Interviewer: The target is the pyruvate/ketoisovalerate oxidoreductase catalytic domain-containing protein, from Bacteria. Its sequence: MRRVLAGLYSACDWGEEMSSLNVFFAGVGGQGIITGASIIARASIAAGVNAVMSEVHGMAQRGGSVVCELRLGDVHSPTIPEGEADLIIGFEPVETVRSLTKANHHTVVITEVRPIIPVSVSLGGRAYPAVEDLLAYLRSQVAAVYAVPAAAMAEEIGLPQAANVVLLGAAMGTGLIPLEFGTIRDTLSRTVPAKALEANFRALQVGFELTRKA
The binder is a 91-residue minibinder. Its starting sequence: MDFEDIFREVLREKHGDDANEEVIKRYPDAEVQSFTGFGGPETLNYLGHTLSSSDGTIYIVTLPDPDDDDIDIYAAYFNEDDNLVIRRIAR

Here is the predicted structure of the unmutated complex.
Amino acid sequence: MRRVLAGLYSACDWGEEMSSLNVFFAGVGGQGIITGASIIARASIAAGVNAVMSEVHGMAQRGGSVVCELRLGDVHSPTIPEGEADLIIGFEPVETVRSLTKANHHTVVITEVRPIIPVSVSLGGRAYPAVEDLLAYLRSQVAAVYAVPAAAMAEEIGLPQAANVVLLGAAMGTGLIPLEFGTIRDTLSRTVPAKALEANFRALQVGFELTRKA
Amino acid sequence: MDFEDIFREVLREKHGDDANEEVIKRYPDAEVQSFTGFGGPETLNYLGHTLSSSDGTIYIVTLPDPDDDDIDIYAAYFNEDDNLVIRRIAR
């Protein structure tokens, strides 16, 4: 318990009323969503803060919707109640909008802006909405929206697979997650291959700089 | 083990050693859910069952059969002896 409280107090200066943090992840298969959530969970444990995660996968098709729910701190249920997400990290713009059942008017949203267009026949043939309309809707529903071109930034770094790490960095820059940047970076270094380490550190940093307070 | 490995082990438990690609196709709406406590061993109460995982992860596998109104639900987890336990916990 002693190590748990040290990390939590360091990140939360305002007092002792905060008992949990609820982070909801949404996207499609293959985007490294679970890896991103697991890095936060493991960093939380290293800082002495409990972490519980739930995830759901459909077994018939890859590339479908993926959600992951992460709860840090003193939690009594492994899933986030409707309307109780503190932070939503959306890896795909429509999937971000679909996650709003978990949001309230204090929720902060970080969302990718590059669509992944589903196979229209399999999904009922609906046209994909204009991303600016999706962003405008998100902004009308929550406290803040950070539009992050994570896939494009990861491509510029030379490691397209690191888009999840760009989004993770952006999440850290909001200041909502009660963990030190160094703890997240150390956890990341134990998760990714050594050959990809510098690119993943760069991805983490560029995402962090997008959302950090000056 | 990943989610596909768990799914295949549950199908093997339900259908025996010939759980193959044709058996998998019977369950187009199958889902695997996991609950992971990163602080070590976990106990979860789910659908009236007490499930105790030595590595902190409990899998819930839902097998809707389009030709059957019943939905089988299995729990899968590693016990204290590091053996995979698979239990039918509901229909």
């Amino acid at each position: 318990m002693r190590r748990v409280l040290a990390g939590l107090y360091s990140a939360c200066d305002w007092g002792e009323e905060m008992s949990s943090l609820n982070v909801f992840f949404a996207g499609v298969g293959g985007q490294g969503i679970i890896t991103g959530a697991s890095i936060i969970a493991r960093a939380s444990i290293a800082a002495g803060v409990n972490a519980v995660m739930s995830e759901v996968h459909g077994m018939a098709q890859r590339g479908g919707s993926v959600v992951c729910e992460l709860r840090l701190g003193d939690v009594h249920s492994p899933t986030i109640p409707e309307g109780e997400a503190d932070l939503i990290i959306g890896f795909e713009p429509v999937e971000t909008v679909r996650s709003l059942t978990k949001a309230n008017h204090h929720t902060v949203v970080i969302t990718e802006v590059r669509p992944i267009i589903p196979v229209s026949v399999s999904l009922g043939g609906r046209a994909y909405p204009a991303v600016e309309d999706l962003l405008a809707y998100l902004r009308s529903q929550v406290a803040a929206v950070y539009a992050v071109p994570a896939a494009a930034m990861a491509e510029e770094i030379g490691l397209p697979q690191a888009a999840n790490v760009v989004l993770l960095g952006a999440a850290m820059g909001t200041g909502l997650i009660p963990l030190e940047f160094g703890t997240i970076r150390d956890t990341l270094s134990r998760t990714v291959p050594a050959k990809a380490l510098e690119a993943n550190f760069r991805a983490l940093q560029v995402g962090f700089e997008l959302t950090r307070k000056a | 083990m990943d989610f596909e490995d768990i799914f295949r082990e549950v199908l093997r438990e339900k259908h025996g050693d010939d759980a193959n690609e044709e058996v998998i196709k019977r369950y187009p709406d199958a889902e695997v859910q996991s609950f992971t406590g990163f602080g070590g061993p976990e106990t979860l109460n789910y659908l009236g069952h007490t499930l105790s995982s030595s590595d902190g992860t409990i899998y819930i596998v839902t097998l809707p059969d389009p030709d059957d109104d019943d939905i089988d639900i299995y729990a899968a987890y590693f016990n204290e002896d590091d053996n995979l336990v698979i239990r039918r916990i509901a229909r």
Everything here, structures and outcomes alike, is a structure prediction model's opinion of the interface; nothing was measured in a lab. The first variant is V32I/S34D/F38A, with 32 and 34 on the binder's first strand and 38 in the loop after it. How do you classify it: affinity-enhancing, affinity-reducing or neutral?

Designer: Affinity-reducing, by a wide margin, as predicted. In the starting design, V32 and S34 pair backbone to backbone with the target's H57 and E55, V32 also touches M59, and F38 fills a pocket formed by A41, R42, I45, A51 and M53. The variant has no reliable predicted placement, so no new contacts can be read. Losing the large F38 ring may matter, but three mutations came together. The start remains the current lead.

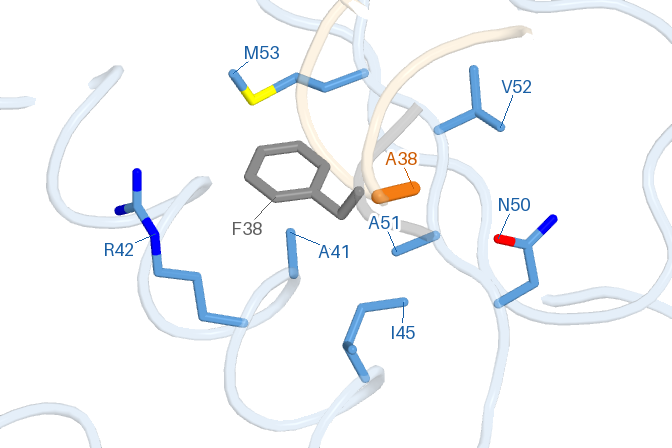
F38A, with the variant laid onto the earlier design's pose, near target residues A41, R42, I45 and A51 to M53; the old side chain is gray, the new one orange and the target blue. These views use one predicted model apiece and draw its polar contacts as dashes; the text goes by what most predictions agree on, which may be fewer bonds.

Interviewer: Could G37N/I71D give the binder a tighter hold? Position 37 ends the first strand, and 71 is in a distant loop.

Designer: Yes, a tighter hold is predicted, and this becomes the current lead. G37 only grazes the target's A51 and V52. N37 hydrogen-bonds to N50 and rests against V52, while the backbone of the binder's G39 also gains a hydrogen bond to N50. A polar side chain plausibly suits polar N50. I71 has no steady contact before or after, so its share is unknown.

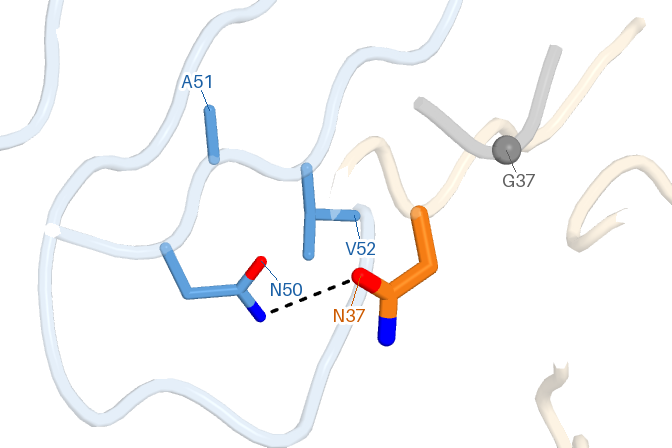
G37N beside target residues N50, A51 and V52.

Interviewer: What consequence does N45M/G48F have? One mutation is on the second strand, the other in a loop.

Designer: Binding is predicted to become weaker, so the current lead stays. Neither position steadily touches the target, with the old residue or the new. The one recorded loss is nearby: the binder's L44 no longer meets the target's P78. That may contribute, but the contacts don't show which mutation is responsible.

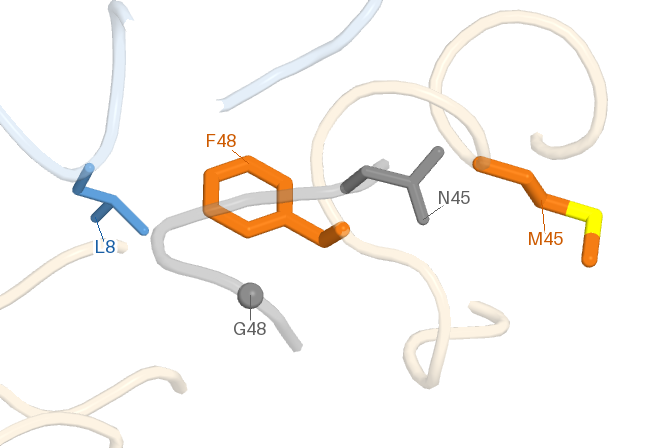
N45M and G48F, with the old binder laid onto the new pose, near target residue L8.

Interviewer: Briefly, V32I/E42D and binding? That's the first strand again, plus a second-strand position.

Designer: No real effect, according to the prediction, and the current lead is kept. I32 preserves both the backbone pairing with the target's H57 and the contact with M59. Isoleucine is only slightly larger than valine and just as greasy, which probably explains the tolerance. Position 42 has no steady contact either way.

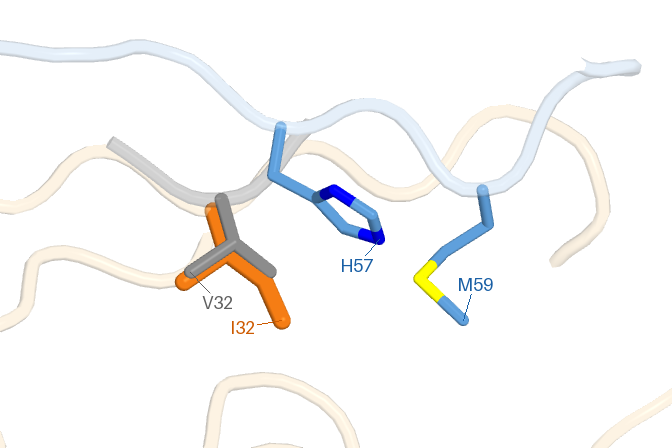
V32I beside target residues H57 and M59.

Interviewer: How would binding shift if the binder took on E42L alone?

Designer: It would probably strengthen, so E42L joins the current lead. The contacts don't explain why: L42 doesn't steadily touch the target, and the binder's E31 even loses its packing against V56. Since this is a single mutation, though, the predicted gain belongs to it.

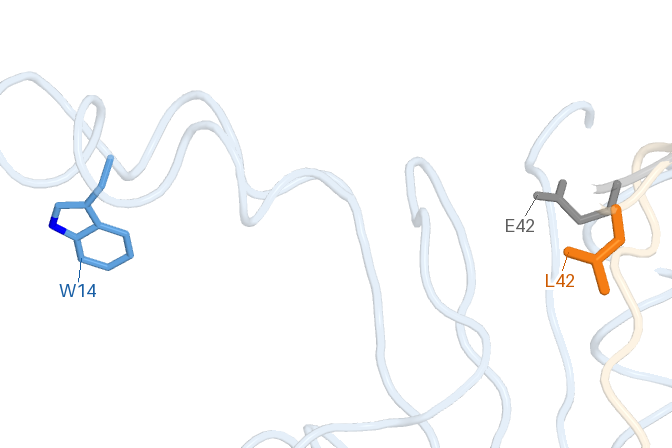
E42L, with target residue W14 drawn.

Interviewer: Take H15Y/N37G/N79D: a helix position, the return of glycine at 37, and a position on the fifth strand. Enhancing, reducing or neutral?

Designer: Affinity-reducing, the model predicts, and the variant is dropped. G37 gives up the hydrogen bond to the target's N50 and the packing on V52, and G39's backbone bond to N50 disappears too. F38 picks up a contact with the target's S38, which evidently doesn't compensate. Positions 15 and 79 lack steady contacts. The lost polar contacts are a likely reason, though not an isolated one.

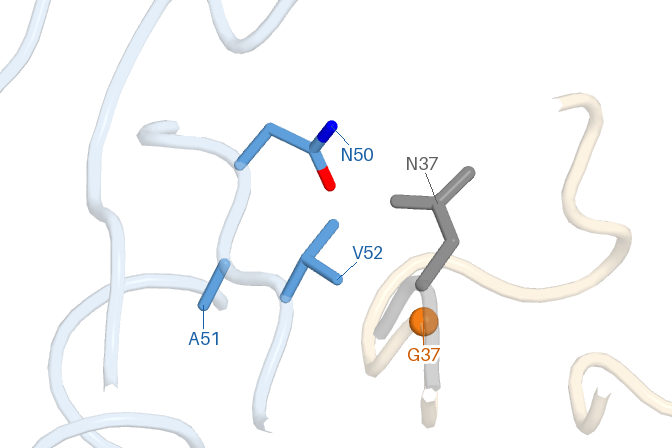
N37G beside target residues N50, A51 and V52.

Interviewer: Could F3H/E31I/N45E tighten the hold? These are on the first helix, first strand and second strand.

Designer: Yes, the predicted hold is tighter, and all three mutations enter the current lead. H3 keeps F3's packing against the target's E55 and H57. Histidine is aromatic but more polar than phenylalanine, which may suit that pair. Position 31 makes only marginal contact before and after, and 45 makes none that is steady. The gain can't be assigned to any one of them.

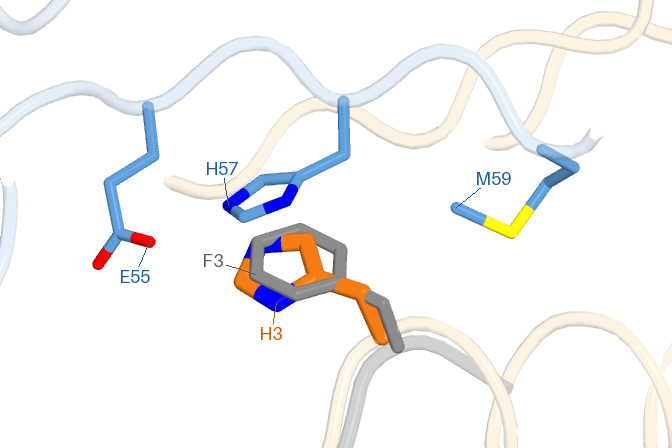
F3H beside target residues E55, H57 and M59.

Interviewer: What consequence does S34D have when tried alone?

Designer: Binding is predicted to become weaker, and S34 stays. D34 retains the backbone pairing with the target's E55, and its side chain adds a hydrogen bond to that residue's backbone. But it also brings a negative charge close to E55, itself negative. Repulsion probably outweighs the extra bond.

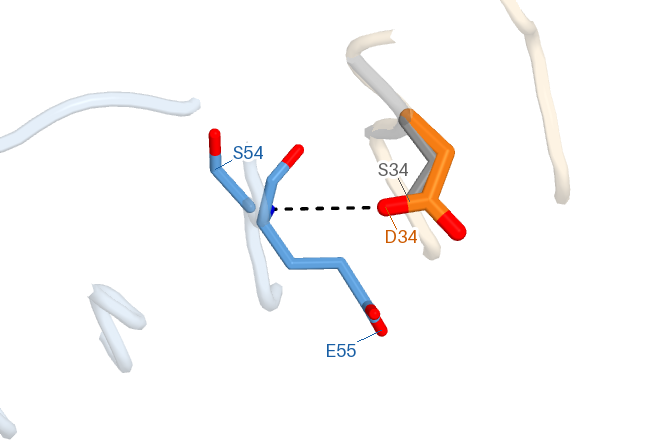
S34D beside target residues S54 and E55.

Interviewer: Briefly, F7V and binding? That's on the first helix.

Designer: It impairs binding in the prediction, so F7 stays in the current lead. Both residues rest against the target's M59. The variant even gains an E4 contact with M59 and an S34 hydrogen bond to E55. Valine is much smaller than phenylalanine, so it probably covers the methionine less well.

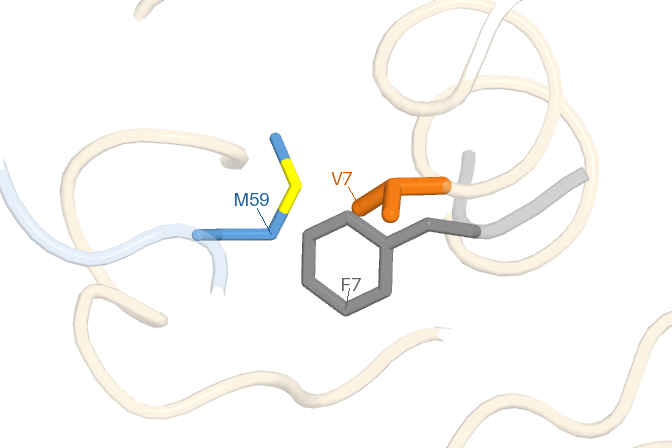
F7V beside target residue M59.

Interviewer: How would binding shift with F35N/G39A/L44A, spread over the first strand, the loop after it and the second strand?

Designer: It would likely weaken, and the current lead is unchanged. F35 packs on the target's S54 and P78; N35 reaches only P78. L44 also touches P78, and A44 doesn't. A39 keeps the backbone bond to N50. The whole pose shifts as well. Less greasy surface around P78 is a plausible cause, but the three mutations aren't separated.

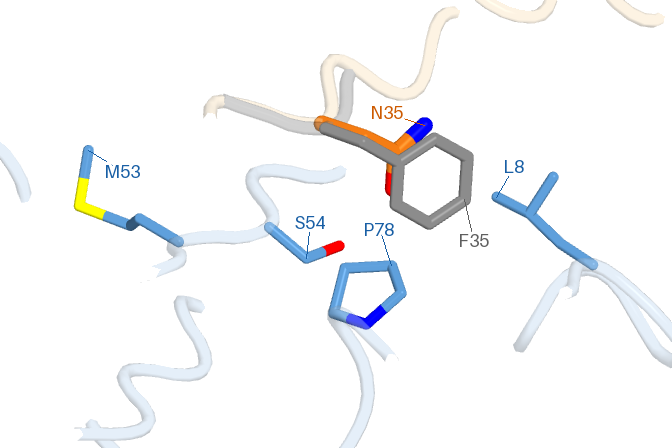
F35N, with the old binder laid onto the new pose, near target residues L8, M53, S54 and P78.

Interviewer: And T36W/G39F, two large aromatics at the end of the strand and in the loop? How do you classify that?

Designer: Affinity-reducing, and strongly so in the prediction; it is not adopted. W36 keeps T36's backbone pairing with the target's M53 and adds packing there. F39 gains contact with I45 and N50 but loses G39's backbone bond to N50. Hydrogen bonds from the binder's Q33 to S54 and N37 to N50 vanish too. The added bulk perhaps disrupts this polar network, though which ring does so is unclear.

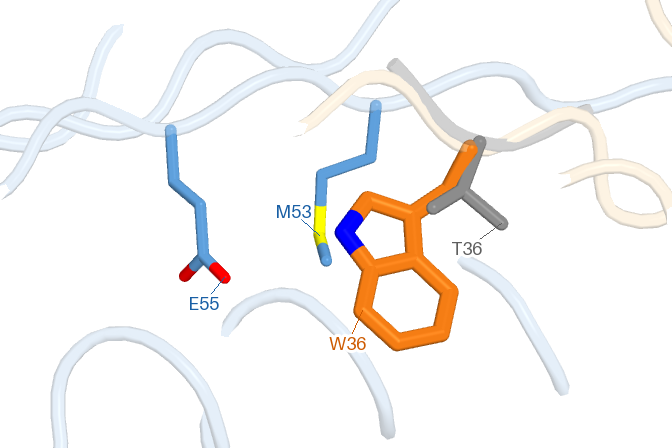
T36W beside target residues M53 and E55.

Interviewer: Could H3N give a tighter hold?

Designer: No, a looser hold is predicted, and H3 stays. N3 swaps the packing on the target's E55 and H57 for a hydrogen bond to E55. E4 gains contact with M59, while Q33 loses its hydrogen bond to S54. Asparagine lacks an aromatic ring, so the lost packing probably costs more than the new bond returns.

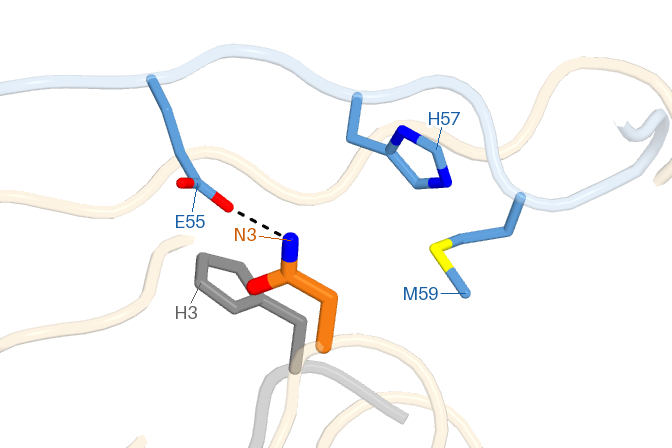
H3N beside target residues E55, H57 and M59.

Interviewer: What consequence does V32T have?

Designer: None to speak of: predicted binding is about the same, and the current lead keeps V32. T32 maintains the backbone pairing with the target's H57 and the contact with M59. Threonine is close to valine in size, which likely explains the match.

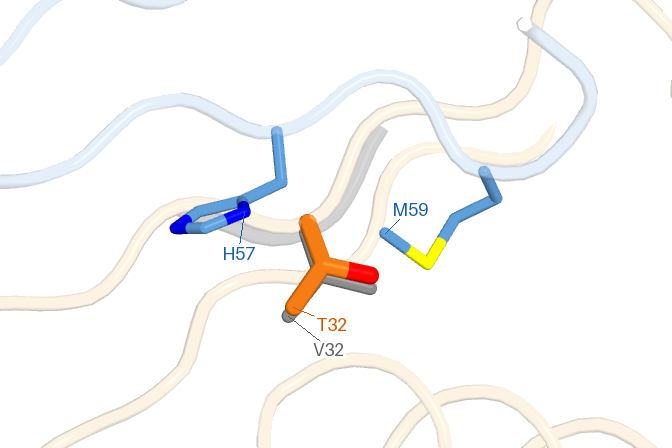
V32T beside target residues H57 and M59.

Interviewer: Briefly, H3N/V32S/S34F and binding?

Designer: It impairs binding severely, the model predicts, and the variant is discarded. The lead's contacts at these positions are H3 packing on the target's E55 and H57, and the backbone pairings of V32 and S34. The variant's placement is too uncertain to show what replaces them. H3N alone is already unfavorable, but the rest of the damage can't be divided between the other two.

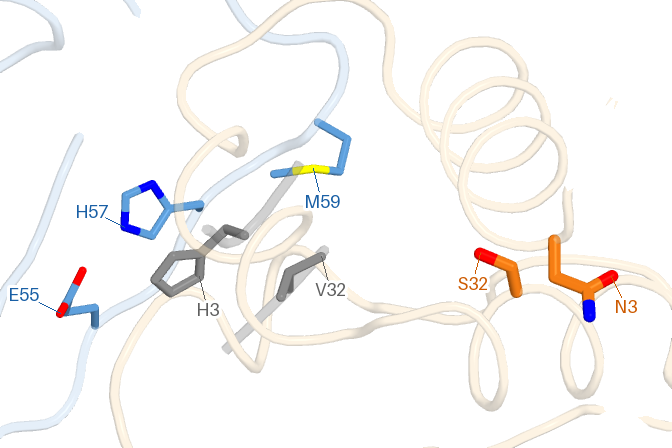
V32S and H3N, with the variant laid onto the earlier design's pose, near target residues E55, H57 and M59.

Interviewer: How would binding shift with P28W/V32Y/S34H, one loop position and two on the strand?

Designer: It would probably weaken a great deal, so the current lead holds. P28 merely grazes the target's A60, while V32 and S34 pair with H57 and E55. Again there is no dependable pose to compare. Three bulkier side chains may not fit together along this edge, but no single one can be blamed.

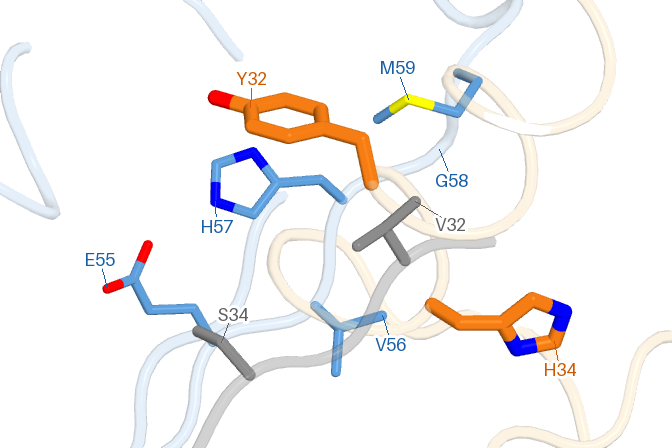
V32Y and S34H, with the variant laid onto the earlier design's pose, near target residues E55 to M59.

Interviewer: Classify F35W/N37Q, both on the first strand.

Designer: Neutral, by prediction, and not carried forward. W35 still packs on the target's S54 and P78, as one aromatic replacing another might. Q37 keeps the hydrogen bond to N50 and the packing on V52, and adds packing on N50. G39's backbone bond to N50 is lost, without a visible net cost.

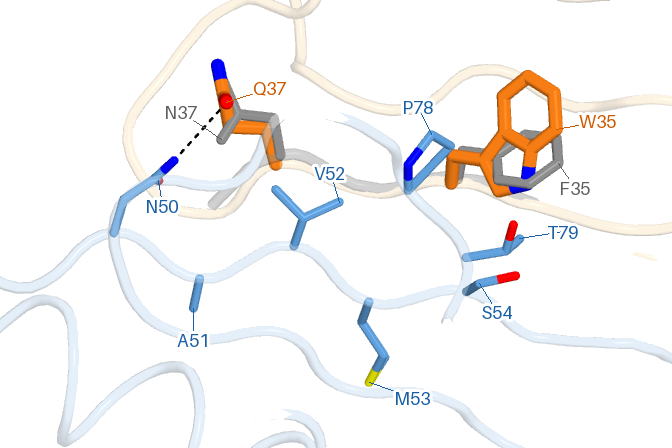
F35W and N37Q near target residues N50 to S54, P78 and T79.

Interviewer: So which design is best overall?

Designer: The current lead after F3H/E31I/N45E, which also carries G37N/I71D and E42L. It is predicted to bind far better than the start, with a confident modelled interface. Its sequence: MDHEDIFREVLREKHGDDANEEVIKRYPDAIVQSFTNFGGPLTLEYLGHTLSSSDGTIYIVTLPDPDDDDDDIYAAYFNEDDNLVIRRIAR

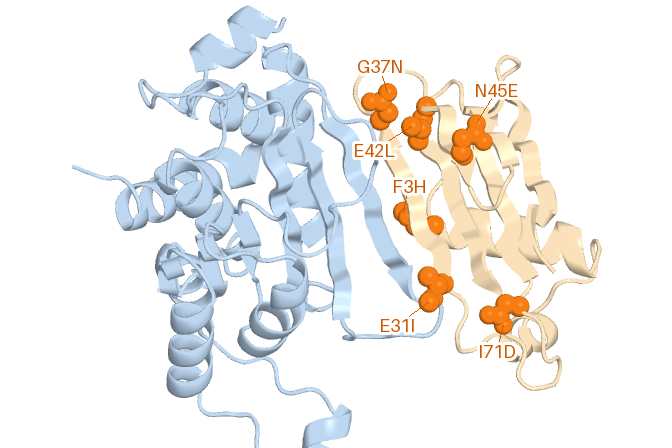
The whole final complex, with the target pale blue, the binder pale orange and the side chains that differ from the start as orange spheres.

Interviewer: What does this target want from a binder?

Designer: The predictions favor a strand laid along the target's 51 to 57 stretch, with binder residues 32, 34, 36 and 38 pairing through their backbones. At 32, valine, isoleucine and threonine serve equally well; serine and tyrosine appear only in failed combinations. At 34, keep small, uncharged serine and avoid aspartate beside E55.

Around that strand, aromatics matter. F7 covers M59 better than valine does, and H3 beats asparagine against E55 and H57. Position 35 accepts phenylalanine or tryptophan against S54 and P78, where L44 also helps; asparagine at 35 and alanine at 44 appear only in a losing group. F38 fills the pocket around I45, and its one replacement, alanine, fails in company.

At 37, choose a side chain that can hydrogen-bond to N50: asparagine or glutamine rather than glycine, though each of those comparisons included other mutations. Glycine at 39 looks safest, since alanine and phenylalanine both sit in losing groups. Finally, don't ignore positions away from the interface: E42L helps in the prediction without any steady contact to explain it.